The target was a DUF433 domain-containing protein from Chloroflexota: MVTVESIDLITIDPDMRGGRPCIAGTGLRVIDITMATIFHDRTPGEIASDFDVSLAEVYAALAYYYQHKAQLDQDIREQVSIAQQFKQQSLGSQHASLLS

The starting binder was this nanobody, numbered sequentially rather than by an antibody scheme: QLQLVESGGGLVQPGGSLRLSCAASGFKIRHEDLAWVRQPHGKGLEYIATIELVGGPTWYSDSVKGRFTISRDNAKNTLYLQMNSLKPEDTAMYYCAKTDVDTDLGEVTLYKGQGTQVTVSS

Folding the sequences together gives this model.
Amino acid sequence: MVTVESIDLITIDPDMRGGRPCIAGTGLRVIDITMATIFHDRTPGEIASDFDVSLAEVYAALAYYYQHKAQLDQDIREQVSIAQQFKQQSLGSQHASLLS
Amino acid sequence: QLQLVESGGGLVQPGGSLRLSCAASGFKIRHEDLAWVRQPHGKGLEYIATIELVGGPTWYSDSVKGRFTISRDNAKNTLYLQMNSLKPEDTAMYYCAKTDVDTDLGEVTLYKGQGTQVTVSS
Repeated sequence: MVTVESIDLITIDPDMRGGRPCIAGTGLRVIDITMATIFHDRTPGEIASDFDVSLAEVYAALAYYYQHKAQLDQDIREQVSIAQQFKQQSLGSQHASLLS
Repeated sequence: QLQLVESGGGLVQPGGSLRLSCAASGFKIRHEDLAWVRQPHGKGLEYIATIELVGGPTWYSDSVKGRFTISRDNAKNTLYLQMNSLKPEDTAMYYCAKTDVDTDLGEVTLYKGQGTQVTVSS
């Protein structure tokens, strides 16, 4: 009989980072790990050290990314686009909508 | 409770230098995207420099590129802005901030401190 073992290192909490998948117990998103590893050539060991998380947590985030790659790639593109747009637009207007 | 406390502002002559510091508490800056923004009197906020948590390139607005340097010390939980070759146009309240992109609203949320005044005049 096959028993499925779970690795409980990635969580979704609607009150954390807008419901984005995060390393459990932190605000560090799966896409943060993905961008560091895949787009900035950081090794999993470097990421674990730099962010003070376990290597198991880093690899869990990467596994989650590859299981949800299409959606998370779109999320990354959307996040980058919004951030770039705000940098280019100058913050000359009131920022009440930017305060939580 | 999250806090960001800026310091290091003051009065300086054109061409001078200042180094701003931002002490963070209640969160780890190594887990955040960080920025310096400024607000000239009677005007809105302006992004001037960003530094991303994942080691992406720093970004500078054209108005400060080549003169200002953003940096951080994760061990001290502190963000810095080195400002060289200051101009009267750099006079503003300077805030450090952590940033969060809200894709549902298409906005960037800034969590900023109370600011430190920089005044550049003869």

All structures and binding outcomes here were predicted by computer, and none was measured in an assay.

Round 1 changed the binder's E to F at position 32 and V to I at position 108. E32 had no stable partner, while V108 rested against target F86. The model expected binding to rise, and this variant became the current lead. The binder shifted, with F32 meeting target R17 and I108 staying on F86. An aromatic face suits arginine, and isoleucine offers more nonpolar surface, so either substitution may have helped.

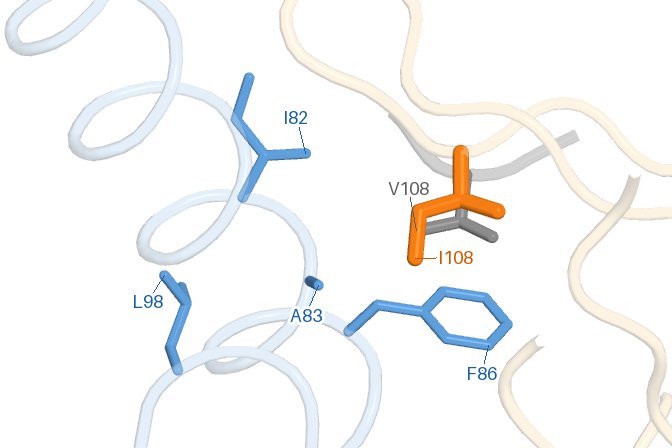
V to I at position 108, with the old side chain gray, the new one orange and target I82, A83, F86 and L98 blue. Throughout, dashed lines are the polar contacts of just the one model drawn; the text follows the consensus of the predictions, so the two can differ.

Round 2 changed V to I at position 101, where valine lay against target Q79 and I82. The predicted verdict was an improved binder, which took over as the current lead. I101 kept both partners as the pose adjusted, and binder T50 reached target F86. The extra carbon probably filled the space along this target helix better.

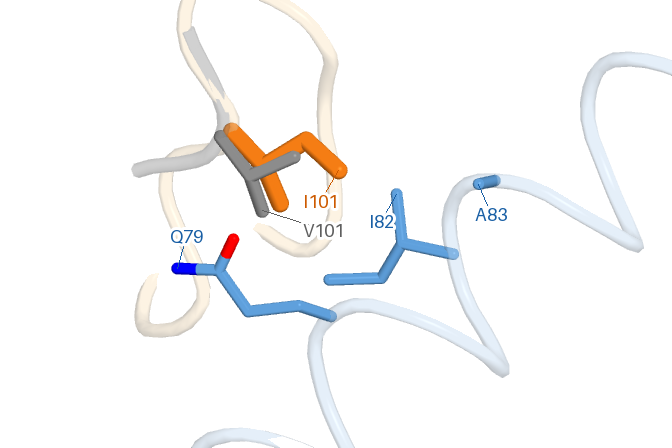
V to I at position 101, beside target Q79, I82 and A83.

Round 3 combined F to E at position 32, I to V at 101 and E to R at 107. On the target, F32 had touched R17 and G27, I101 had touched Q79 and I82, and E107 had grazed I82 and H95. The computed effect on binding was strongly unfavorable. E32 found no lasting contact, V101 kept its partners and R107 reached target L98, while binder T50 and W59 left target F86. Lost packing may explain the drop.

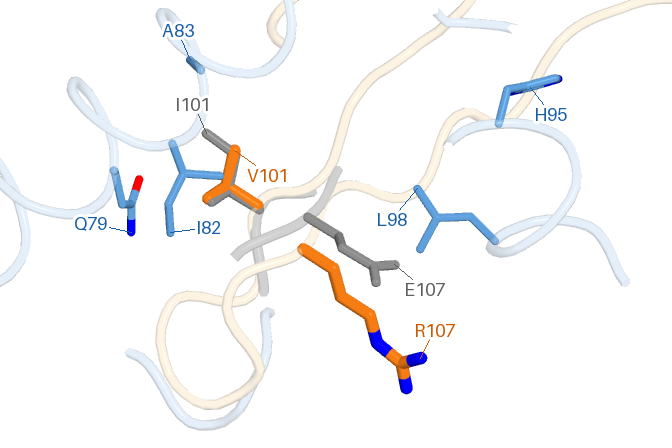
I to V at position 101 and E to R at 107, with target Q79, I82, A83, H95 and L98.

Round 4 tried F to E at position 32 and I to V at 101 again, now with L to K at 53. L53 had nestled against target D32 and F51. According to the model, the trio likely diminished binding greatly. No reliable pose emerged, leaving no contacts to interpret. A charge beside target F51 may have been costly, but the lysine was not tested alone.

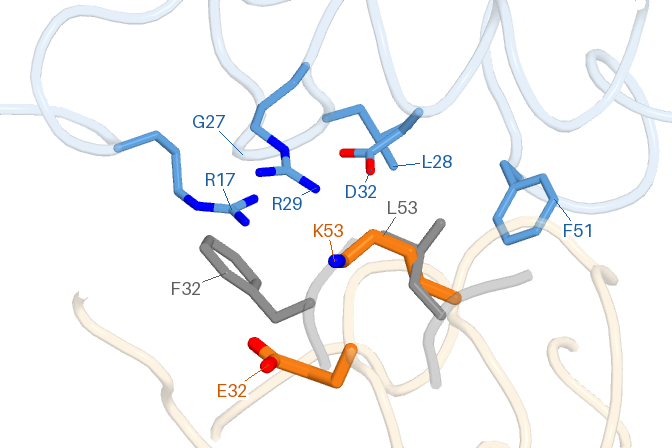
L to K at position 53 and F to E at 32, with target R17, G27, D32 and F51.

Round 5 changed R to S at position 30 and L to G at 110. R30 had leaned on target F51 and D52, and L110 on target S97. The model expected binding to fall. S30 only brushed target D50 and F51, and G110 skimmed the target's tail, L98 to S100. Contacts gained elsewhere apparently did not make up for trimming two large side chains.

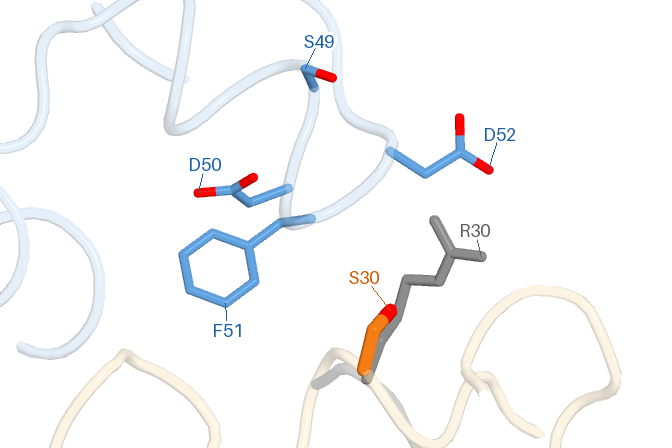
R to S at position 30, near target S49, D50, F51 and D52.

Round 6 changed I to N at position 101, the site facing target Q79 and I82. The prediction was a severely impaired binder. N101 still touched I82 and made a backbone hydrogen bond with Q79, but binder T103 lost its hold on target R20 and I82. Together with round 2, this suggested that nonpolar bulk mattered more here than a polar bond.

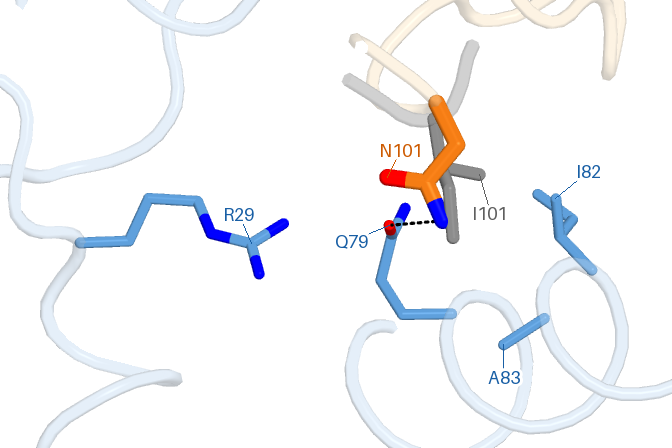
I to N at position 101, with target R29, Q79, I82 and A83.

Round 7 substituted T to M at position 50, L to R at 53 and Y to W at 111. T50 had contacted target F86, L53 had contacted target D32 and F51, and Y111 had scarcely reached target L99. The predicted effect was highly unfavorable for binding, and the model could not place the binder with confidence. As in round 4, a positive charge at 53 was a suspect, though its companions could have been responsible.

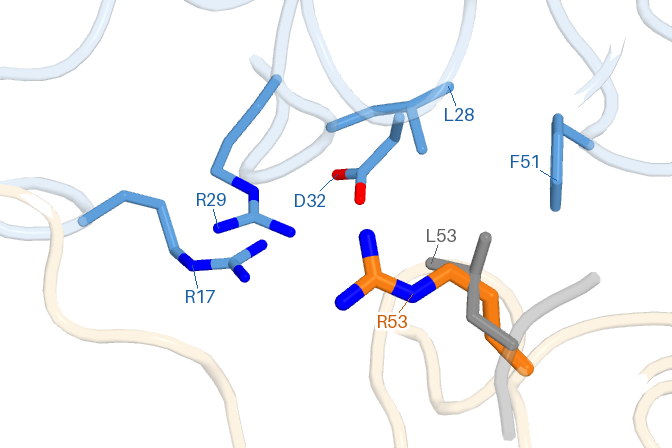
L to R at position 53, overlaid on the earlier design's pose, with target R17, L28, R29, D32 and F51.

Round 8 tested L to G at position 110 alone, removing the side chain that met target S97. By the model's account, this likely diminished binding. G110 made only glancing contact with target L99, and binder I101 slid from target Q79 and I82 to F86. In this background, the leucine may have helped keep the neighboring loop seated.

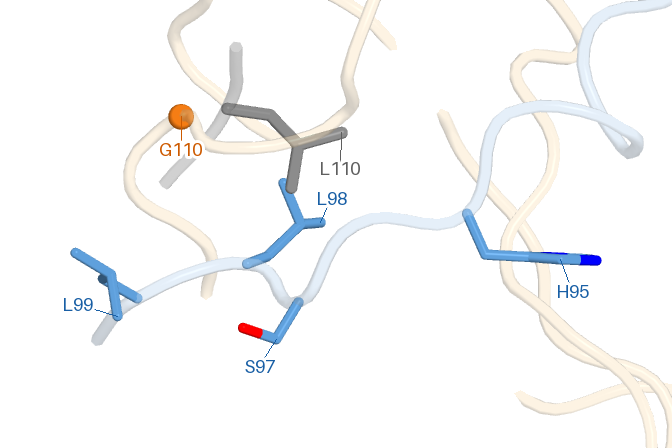
L to G at position 110, near target H95, S97, L98 and L99.

Round 9 changed I to Q at position 108, which had sat against target F86. The model expected binding to fall sharply. Q108 had no consistent partner, the pose moved, and binder I101 and T103 both lost target I82. A polar amide was probably a poor replacement for hydrocarbon beside that aromatic ring.

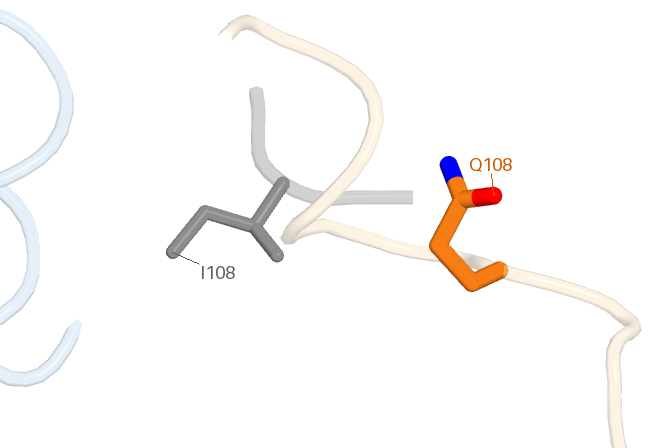
I to Q at position 108, with the old binder overlaid on the new pose and no target residue close enough to draw.

Round 10 paired F to E at position 32 with E to R at 107. F32 had lain against target R17 and G27, while E107 had lightly touched target I82 and H95. The computed verdict was a much poorer binder. E32 hardly reached R17 despite their opposite charges, and R107 only grazed target I82 and Q94. Losing the ring was a plausible cause, but the charge reversal at 107 could not be ruled out.

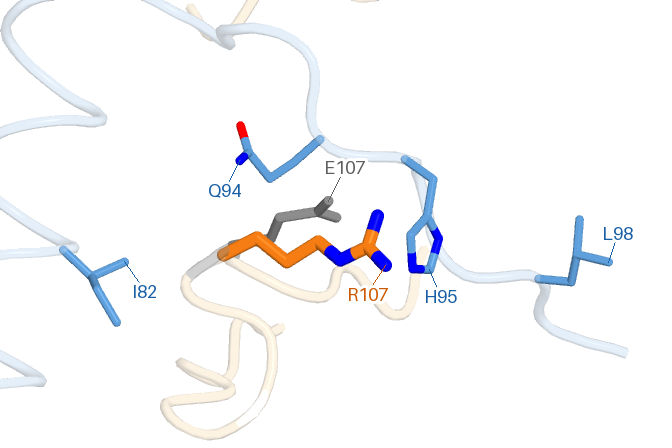
E to R at position 107, with target I82, Q94, H95 and L98.

Round 11 changed V to L at position 54, which had touched target A36, H40 and F51. The predicted effect on binding was roughly neutral, and the current lead kept its valine. L54 met the same residues, suggesting that this patch accepted either hydrophobic side chain.

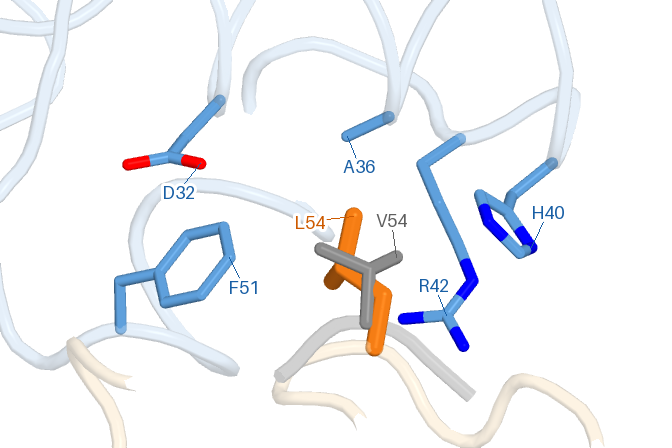
V to L at position 54, among target D32, A36, H40, R42 and F51.

Round 12 changed T to F at position 109, where threonine had rested on target L99. From what the model said, this likely weakened binding a great deal. F109 made no sustained contact, the binder shifted, and its T50 and W59 came off target F86. The ring may have been too bulky beside the target's tail.

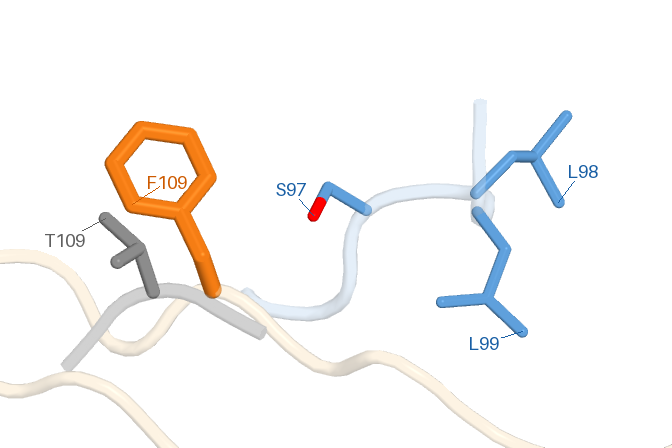
T to F at position 109, beside target S97, L98 and L99.

Round 13 combined R to S at position 30, P to E at 57 and L to G at 110. R30 had touched target F51 and D52, P57 had just brushed target K87, and L110 had met target S97. The model expected binding to rise, and all three substitutions entered the current lead. S30 made only faint contacts, but E57 formed a salt bridge with K87, and G110 hydrogen-bonded backbone to backbone with target S100. Only E57 distinguished this variant from round 5, so it made the difference in this background. Its charge pairing may have settled a pose in which glycine could engage the tail.

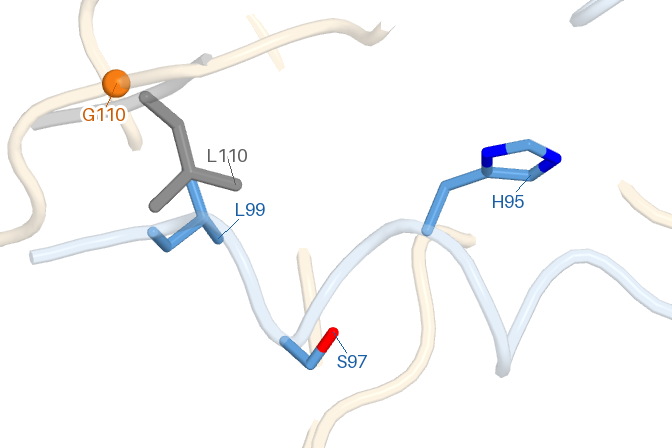
L to G at position 110, with target H95, S97 and L99.

Round 14 changed E to P at position 57 and I to V at both 101 and 108. E57 had paired with target K87, I101 had touched target Q79, I82 and A83, and I108 had touched target F86. The prediction was a greatly impaired binder. The salt bridge vanished, V101 retained only I82, and V108 merely skimmed target H95. Lost charge pairing and thinner packing probably both contributed.

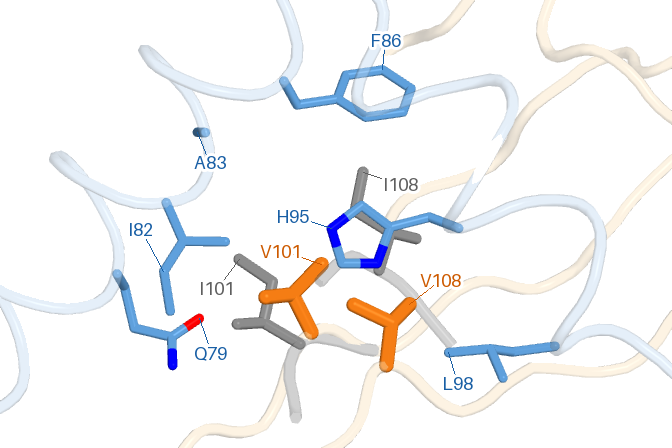
I to V at positions 101 and 108, with target Q79, I82, A83, F86, H95 and L98.

Round 15 substituted L to T at position 53, G to E at 55 and W to L at 59. L53 had pressed on target D32 and F51, and G55 had grazed target H40. W59 had covered target F86 and K87 and hydrogen-bonded to the K87 backbone. The modelled effect on binding was very unfavorable. T53 kept only slight contacts, and L59 still packed but could not make the hydrogen bond. These losses seemingly outweighed a new salt bridge from E55 to target R42.

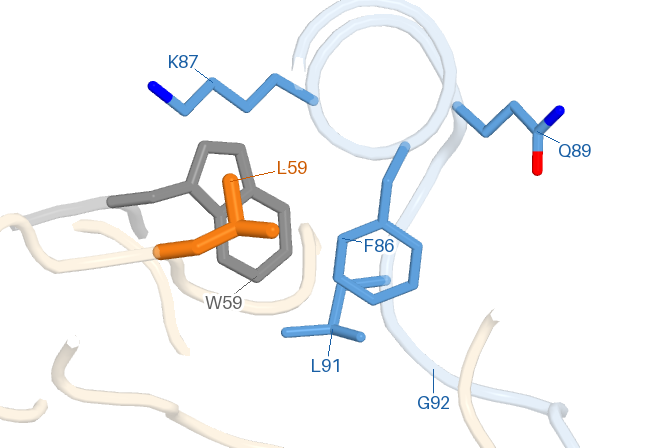
W to L at position 59, with target F86, K87, Q89, L91 and G92.

Round 16 changed S to R at position 30 and G to A at 110. S30 had brushed target D50 and F51, while G110 had bonded to the backbone of target S100. The model indicated that the pair likely diminished binding. R30 regained target F51 and D52 and hydrogen-bonded to the D50 backbone, while A110 bonded to target L99 instead of S100. The altered pairing with the tail may have cost more than arginine recovered.

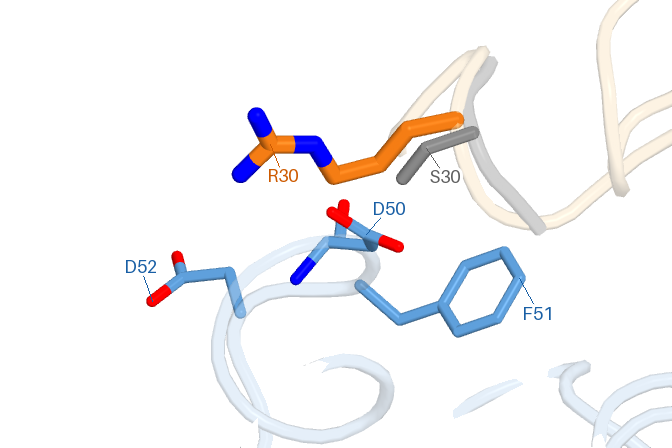
S to R at position 30, near target D50, F51 and D52.

The best design came from round 13 and was predicted to bind far better than the start. It carried the new residues S30, F32, E57, I101, I108 and G110: QLQLVESGGGLVQPGGSLRLSCAASGFKISHFDLAWVRQPHGKGLEYIATIELVGGETWYSDSVKGRFTISRDNAKNTLYLQMNSLKPEDTAMYYCAKTDIDTDLGEITGYKGQGTQVTVSS

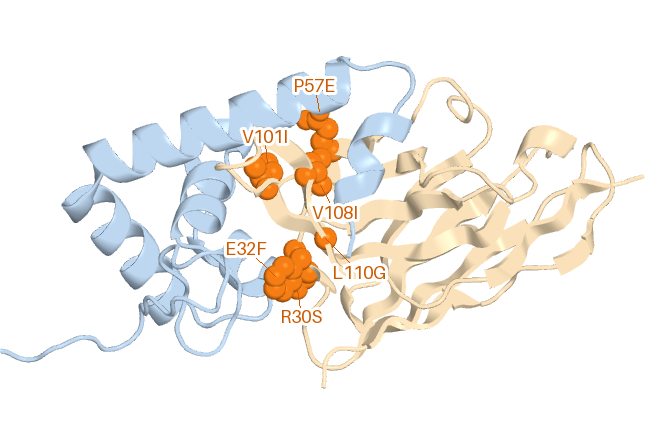
The whole final complex, with the target pale blue, the binder pale orange and side chains that differ from the start as orange spheres.

For this target, the predictions favored nonpolar packing along the helix bearing Q79, I82 and F86. Isoleucine did best at binder position 101, and it far outperformed glutamine at 108. They also favored acidic partners for the target's basic residues, most clearly E57 for target K87, with binder D100 pairing with target R17 and R20. The best design kept an aromatic F32 against target R17, L53 against target F51 and W59 across target F86 and K87, although none of these was tested alone. Position 54 accepted valine or leucine, while S30 and G110 were favored only alongside E57.

The predictions argued against polar amides at binder positions 101 and 108, a bulky ring at 109 and, less certainly, glutamate at 32 or a positive charge at 53 or 107. Above all, they favored binders that stayed closely packed against target I82 and F86.